Interviewer: The target is the Sporolactobacillus ADP-ribose pyrophosphatase YjhB, of the NUDIX family: MGYVQDLRRKLGHDPVMLVGAVAIIHDGNGAVLLQKRKFPIGSWGLPGGLMELGESAEQTAIREVREETGLTVSGLQLFQVYSGTKTPSVADNGDQYYPVTIAYVTDTFEGKWKIDPEESETFEFRKQHELPKLILKNQRKIIDDYFNCQNKK

The starting minibinder has 89 residues: SFDDFKRRLKAALEEDDPVTAIRAMIRYLREAINAGGGGGGVSREELEYMLRAARSIINQLDEFSEEERRALEREVDELDRMLEEYRDQ

Backbone model:
Amino acid sequence: MGYVQDLRRKLGHDPVMLVGAVAIIHDGNGAVLLQKRKFPIGSWGLPGGLMELGESAEQTAIREVREETGLTVSGLQLFQVYSGTKTPSVADNGDQYYPVTIAYVTDTFEGKWKIDPEESETFEFRKQHELPKLILKNQRKIIDDYFNCQNKK
Amino acid sequence: SFDDFKRRLKAALEEDDPVTAIRAMIRYLREAINAGGGGGGVSREELEYMLRAARSIINQLDEFSEEERRALEREVDELDRMLEEYRDQ
């Protein structure tokens, strides 16, 4: 899919608004699946990625989870939409963007792990007290909101 | 070695204060660039990768105040300039 690439060909590195989707995949036992990313070194985040043209946000979350983990998720429920970040995110090639991030929740996943070694070191289910300290910009709040919501139940 | 440093940095970023870890990363890179390959054993490509990683961490992590972020960005900019003059020895 080439929407972001096509946009960058026209605009270069200038800031743009991009829409992405992430999946809060939980194990039913208080843990959420986190990605330990290859870049930047030591960083963690939620599986997900940027929308392509003609794709729904739900389809984005499903596609990105499959690409990154080999798993198929289903039963996604909208959790929250995150927007209004104060500063741009900067990709490793210097591209600047302001994300609108749509977060989905599910406990339904199946298939065999096939982790993409170019993107991820590993995936781990982590409980709230086990959260890593180096979490990607704007994703720490999503994760914290999820756990805070669960704790009030 | 550089691989040993990477392993320790990864652990520090996961276990410790990310601000302290990124400062250690910047200090290591400064020392490696100043050594010019004579004592460091780190390739230019590895240094470029680590500088990109440092810039990404500084940009992407919410732990940095605006003032801290700007100061760290200036240090990385200085290292980028120094790396342009870097010579394998």

Where do they meet?

Designer: Mostly at target loops. Binder helix 1 lies against target Ile41 and forms salt bridges with Lys36 and Glu121, while helix 3 covers target Phe39, Pro40, Leu134 and Leu136. Every structure and binding verdict here comes from prediction, not measurement.

Interviewer: Would the binder bind better or worse after K10L/A53Q?

Designer: Better, by prediction, so this becomes the parent sequence. In helix 1, Leu10 gives up lysine's salt bridge to target Glu121 but stays against Ile41. In helix 3, Ala53 touches only target Phe39, whereas glutamine also reaches Pro40 and Ile41 and hydrogen-bonds to the backbone of Lys38 and Ile41. An amide plausibly suits that exposed backbone, though either substitution could supply the gain.

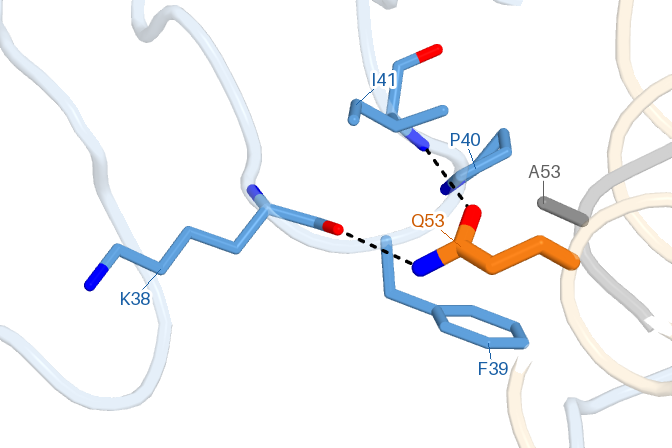
A53Q beside target Lys38 to Ile41, with the old side chain gray, the new one orange and target residues blue. Each close-up shows one of several predicted models, with close polar atoms joined by dashes; only those that persist from model to model count as bonds in the text.

Interviewer: Should Q60E be considered a gain-of-binding variant?

Designer: No, predicted binding is neutral, and the parent sequence stays. In helix 3, glutamate loses glutamine's contact with target Pro40 but still meets Leu136 and bonds to the Lys137 backbone. Their similar shapes may explain the tolerance.

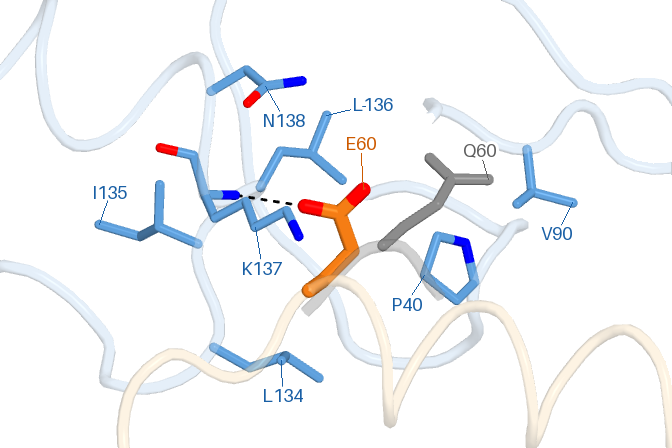
Q60E near target Pro40, Leu136 and Lys137.

Interviewer: Does E14K weaken or strengthen the association?

Designer: It weakens it, in the model. Glu14 in helix 1 forms a salt bridge with target Lys36, while lysine finds no steady partner. Losing that charge pair is the likely cost, and Glu14 stays.

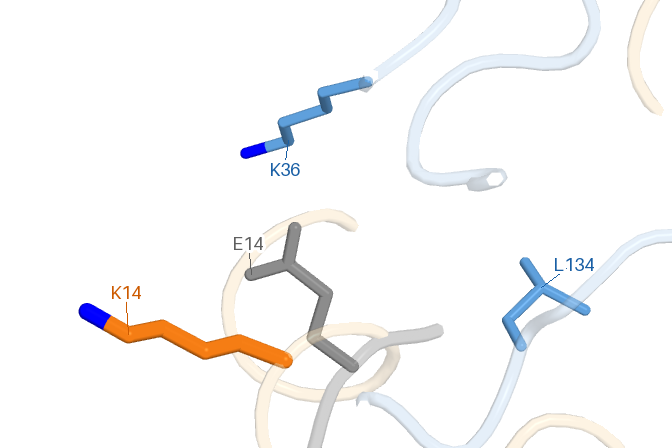
E14K near target Lys36 and Leu134.

Interviewer: Would binding be better or worse after R52W/Q60W?

Designer: Worse, the prediction suggests, so both are dropped. In helix 3, Trp52 keeps arginine's contact with target Phe39 and adds Asp92. Binder Trp60 adds target Ser89, but positions 59 and 60 both lose hydrogen bonds to target Lys137. The bulky rings may displace that end of the helix.

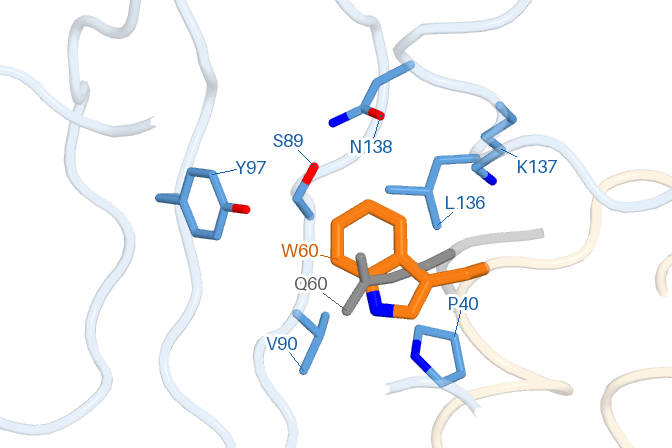
Q60W near target Pro40, Ser89, Leu136 and Lys137.

Interviewer: Is S56A a gain-of-binding variant?

Designer: No, it is computed as neutral and is not kept. Alanine in helix 3 rests against target Phe39 and Pro40 just as serine does, so the hydroxyl seems dispensable.

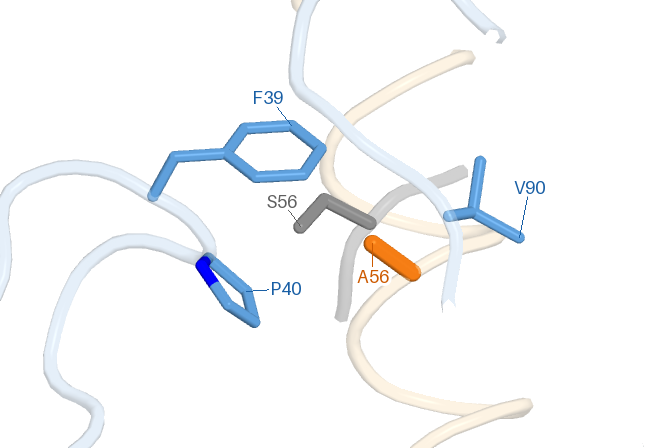
S56A near target Phe39, Pro40 and Val90.

Interviewer: Does N59Q weaken or strengthen the association?

Designer: Neither, by prediction, so Asn59 stays in helix 3. The longer amide still touches target Val90, and hydrogen bonds to target Pro88 and Lys137 give way to one with Thr87, perhaps an even trade.

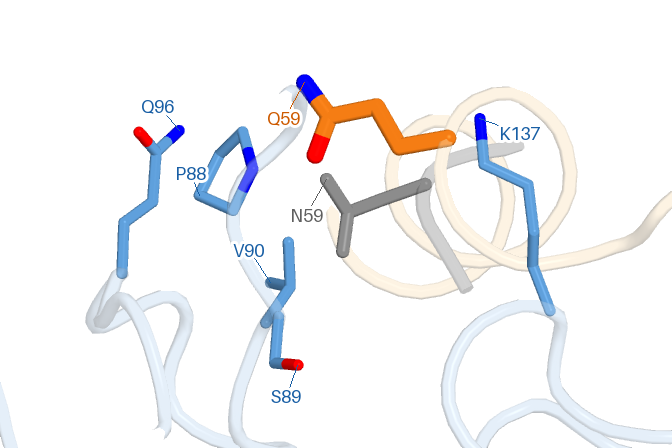
N59Q near target Pro88, Val90 and Lys137.

Interviewer: Would the binder do better or worse with S56K?

Designer: Worse, in the model, so serine stays. Lysine keeps the contacts with target Phe39 and Pro40, but binder Gln53 and Asn59 lose their hydrogen bonds to target Lys38 and Lys137, respectively. A charge may sit poorly against those nonpolar rings.

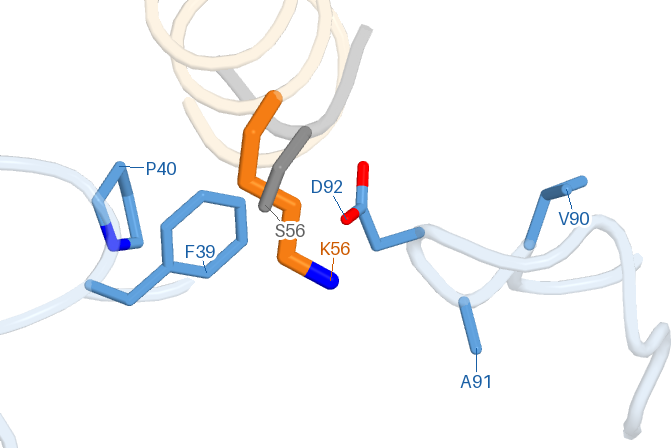
S56K near target Phe39, Pro40 and Asp92.

Interviewer: Should E14L/E63R count as a gain of binding?

Designer: No, expected binding is similar, and neither is kept. Binder Leu14 trades the salt bridge with target Lys36 for contact with Ile41, which may compensate. Binder loop position 63, previously without a steady contact, only grazes target Lys133 and Leu134 as arginine.

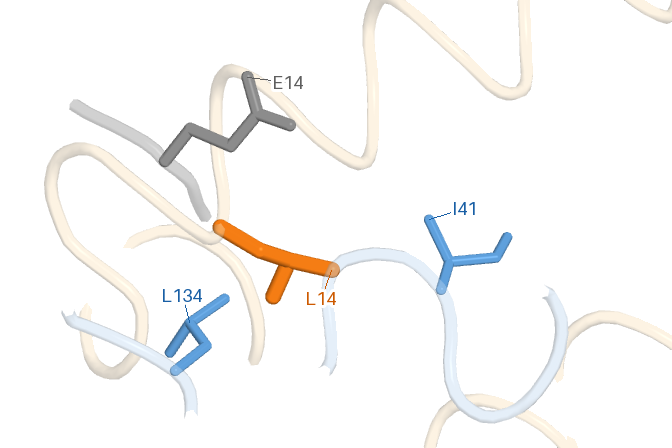
E14L near target Ile41 and Leu134, with the old binder overlaid on the new pose.

Interviewer: Does S56D/L61V weaken or strengthen the association?

Designer: It is predicted to weaken it, so both are dropped. Binder Asp56 still meets target Phe39 and Pro40, and Val61, in the loop after helix 3, still meets target Leu134. Binder Gln53 loses its bond to target Lys38. Charge at 56 or the shorter side chain at 61 could be responsible.

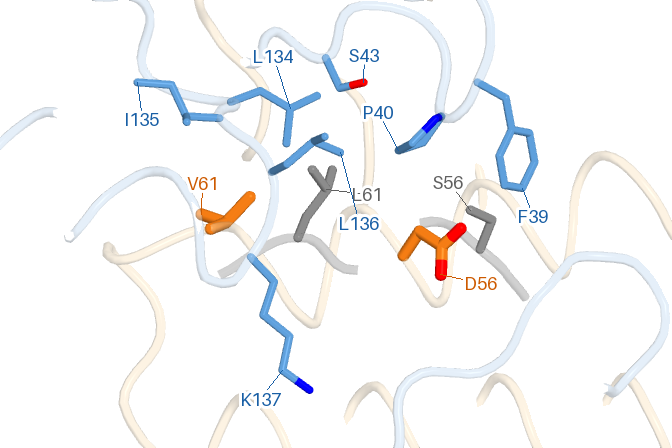
S56D/L61V near target Phe39, Pro40 and Leu134.

Interviewer: Would binding be better or worse after L13Y/L61K?

Designer: Far worse, by prediction, and neither is kept. In the parent sequence, Leu13 in helix 1 brushes target Ile41 and Leu134, and binder Leu61 leans on Leu134. The variant cannot be placed reliably, so its contacts are unknown. Extra bulk or charge may disrupt this hydrophobic patch.

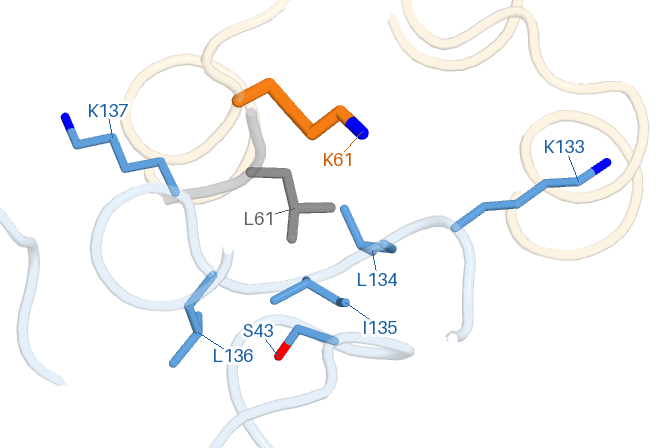
L61K near target Lys133 to Lys137.

Interviewer: Is A12I/I57L a gain-of-binding variant?

Designer: Yes, it gains predicted binding and becomes the parent sequence. In helix 3, Ile57 only skims target Pro40 and Ile41, whereas leucine settles against Pro40. Binder Leu13 and Pro18 also gain contact with target Ile41 and Leu134, respectively. Leucine's branching may fit better, but binder position 12, without steady target contact before or after, could help indirectly.

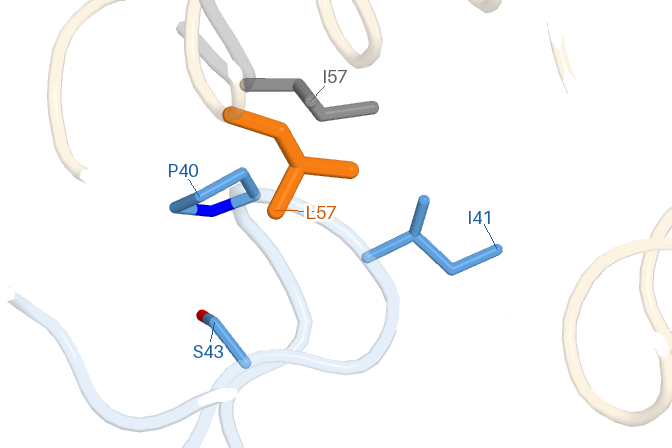
I57L near target Pro40, Ile41 and Ser43.

Interviewer: Does S56M/Q60E weaken or strengthen the association?

Designer: Neither, in the model, so the parent sequence stands. Binder Met56 keeps target Pro40 but loses Phe39, which binder Tyr49 picks up. Glu60 preserves glutamine's contacts with target Leu136 and Lys137. Position 56 seems to accept a longer side chain if it is uncharged.

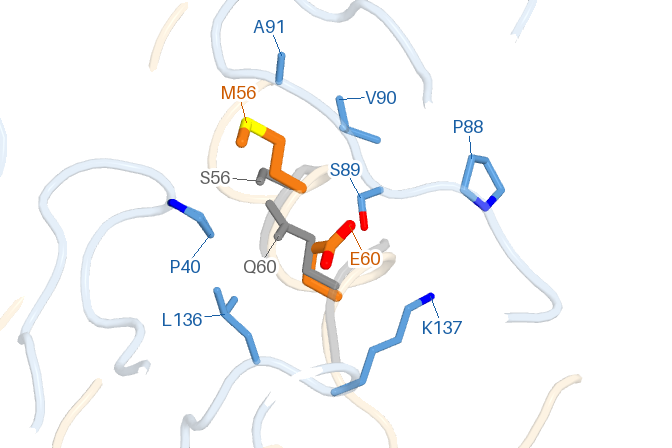
S56M/Q60E near target Pro40, Val90, Leu136 and Lys137.

Interviewer: Would the binder bind better or worse after K6R?

Designer: Better, by prediction, and Arg6 joins the parent sequence. Lys6 in helix 1 hardly reaches target Ile41, while arginine lies against it and forms a salt bridge with target Glu121. That apparently outweighs the nearby positive charge of target Lys38 and the loss of binder Gln53's bond to that residue.

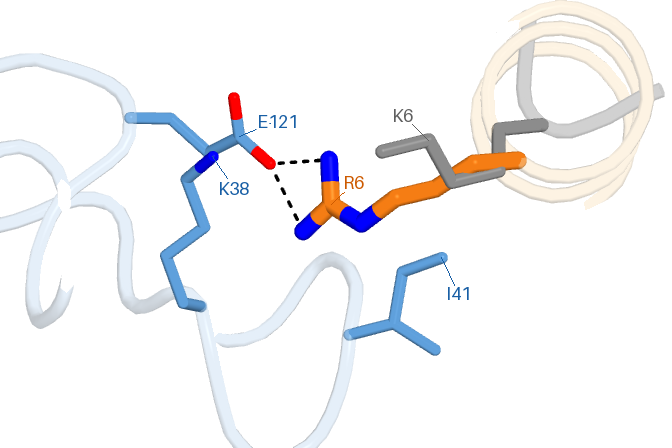
K6R near target Lys38, Ile41 and Glu121.

Interviewer: Should R6H/L61E be considered a gain of binding?

Designer: No, it loses predicted binding and is dropped. Binder His6 replaces the salt bridge to target Glu121 with a hydrogen bond. Unlike leucine, Glu61 scarcely meets target Leu134, and binder Gln60 lets go of target Leu136 and Lys137. This step cannot separate the two substitutions' effects.

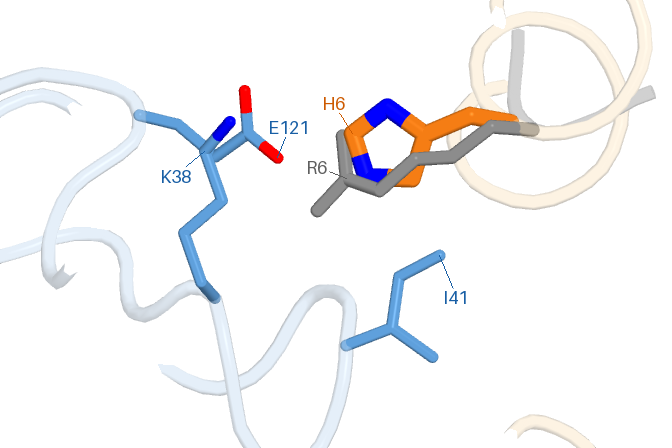
R6H near target Lys38, Ile41 and Glu121.

Interviewer: Does L10K/Q60E weaken or strengthen the association?

Designer: It weakens it greatly, in the model, so neither is kept. Binder Lys10 still touches target Ile41 and regains the Glu121 salt bridge, while Glu60 keeps glutamine's contacts, so the contacts do not explain the drop. The earlier neutral results with Q60E cast suspicion on Lys10, perhaps crowding its charge against binder Arg6, but it is not isolated here.

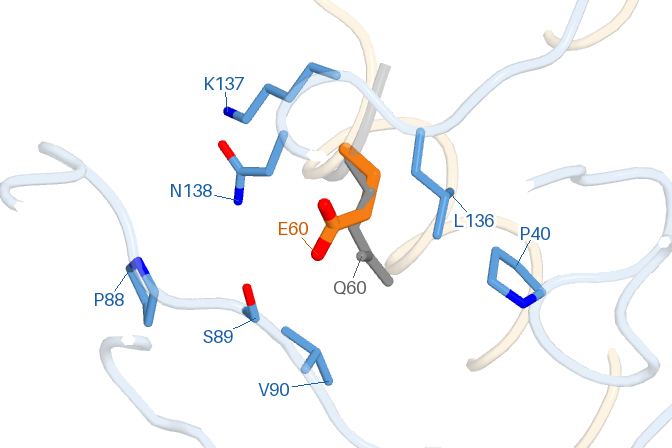
Q60E near target Pro40, Leu136 and Lys137.

Interviewer: Would binding be better or worse after R6H alone?

Designer: Worse, by prediction, so arginine stays. Histidine touches target Ile41 and hydrogen-bonds to Glu121, but the salt bridge is gone, as are contacts from binder Met50 to target Ile41 and binder Gln53 to target Pro40. A shorter, mostly neutral side chain probably cannot replace arginine's reach and charge.

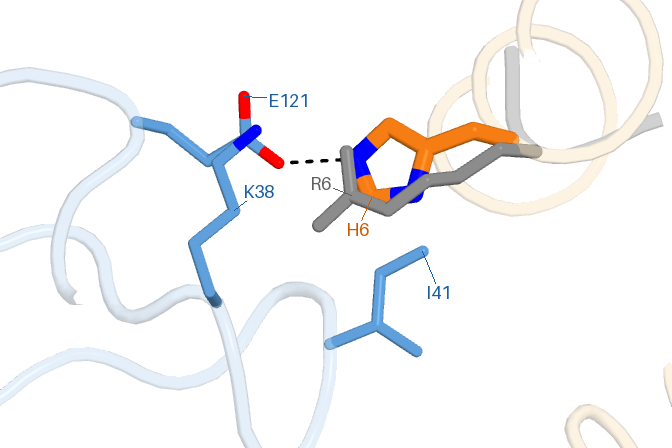
R6H beside target Lys38, Ile41 and Glu121.

Interviewer: Which design is best overall?

Designer: The one carrying K6R/K10L/A12I/A53Q/I57L, which has a confidently modelled interface and is predicted to bind far better than the start: SFDDFRRRLLAILEEDDPVTAIRAMIRYLREAINAGGGGGGVSREELEYMLRQARSLINQLDEFSEEERRALEREVDELDRMLEEYRDQ

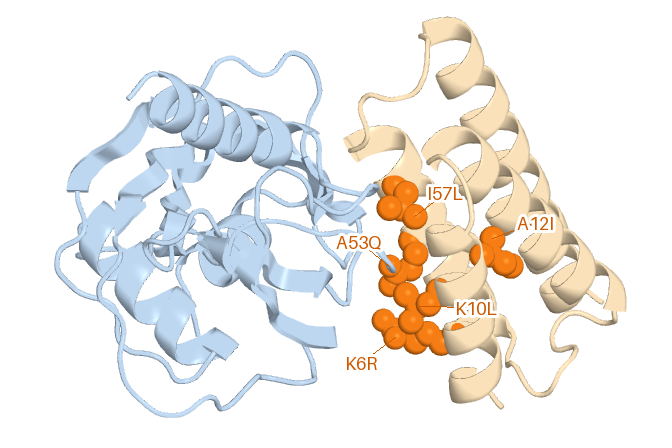
The final complex, with the target pale blue, the binder pale orange and side chains that differ from the start as orange spheres.

Interviewer: What does this target want from a binder?

Designer: The predictions favor hydrophobic cover for target Pro40, Ile41 and Leu134, supplied by binder leucines 10, 13, 57 and 61. They favor opposite charges alongside it, pairing binder Arg6 with target Glu121 and binder Glu14 with target Lys36. Hydrogen bonds complete the interface, from binder Gln53 to the target Ile41 backbone and from positions 59 and 60 to target Lys137. Single substitutions support Arg6 and Glu14, while the case for the leucines and Gln53 rests on paired changes.

The predictions also favor keeping binder position 56 uncharged and avoiding lysine at 14 or histidine at 6. Less certainly, paired changes argue against tryptophans at 52 and 60, tyrosine at 13, charge at 61, and lysine at 10 beside Arg6.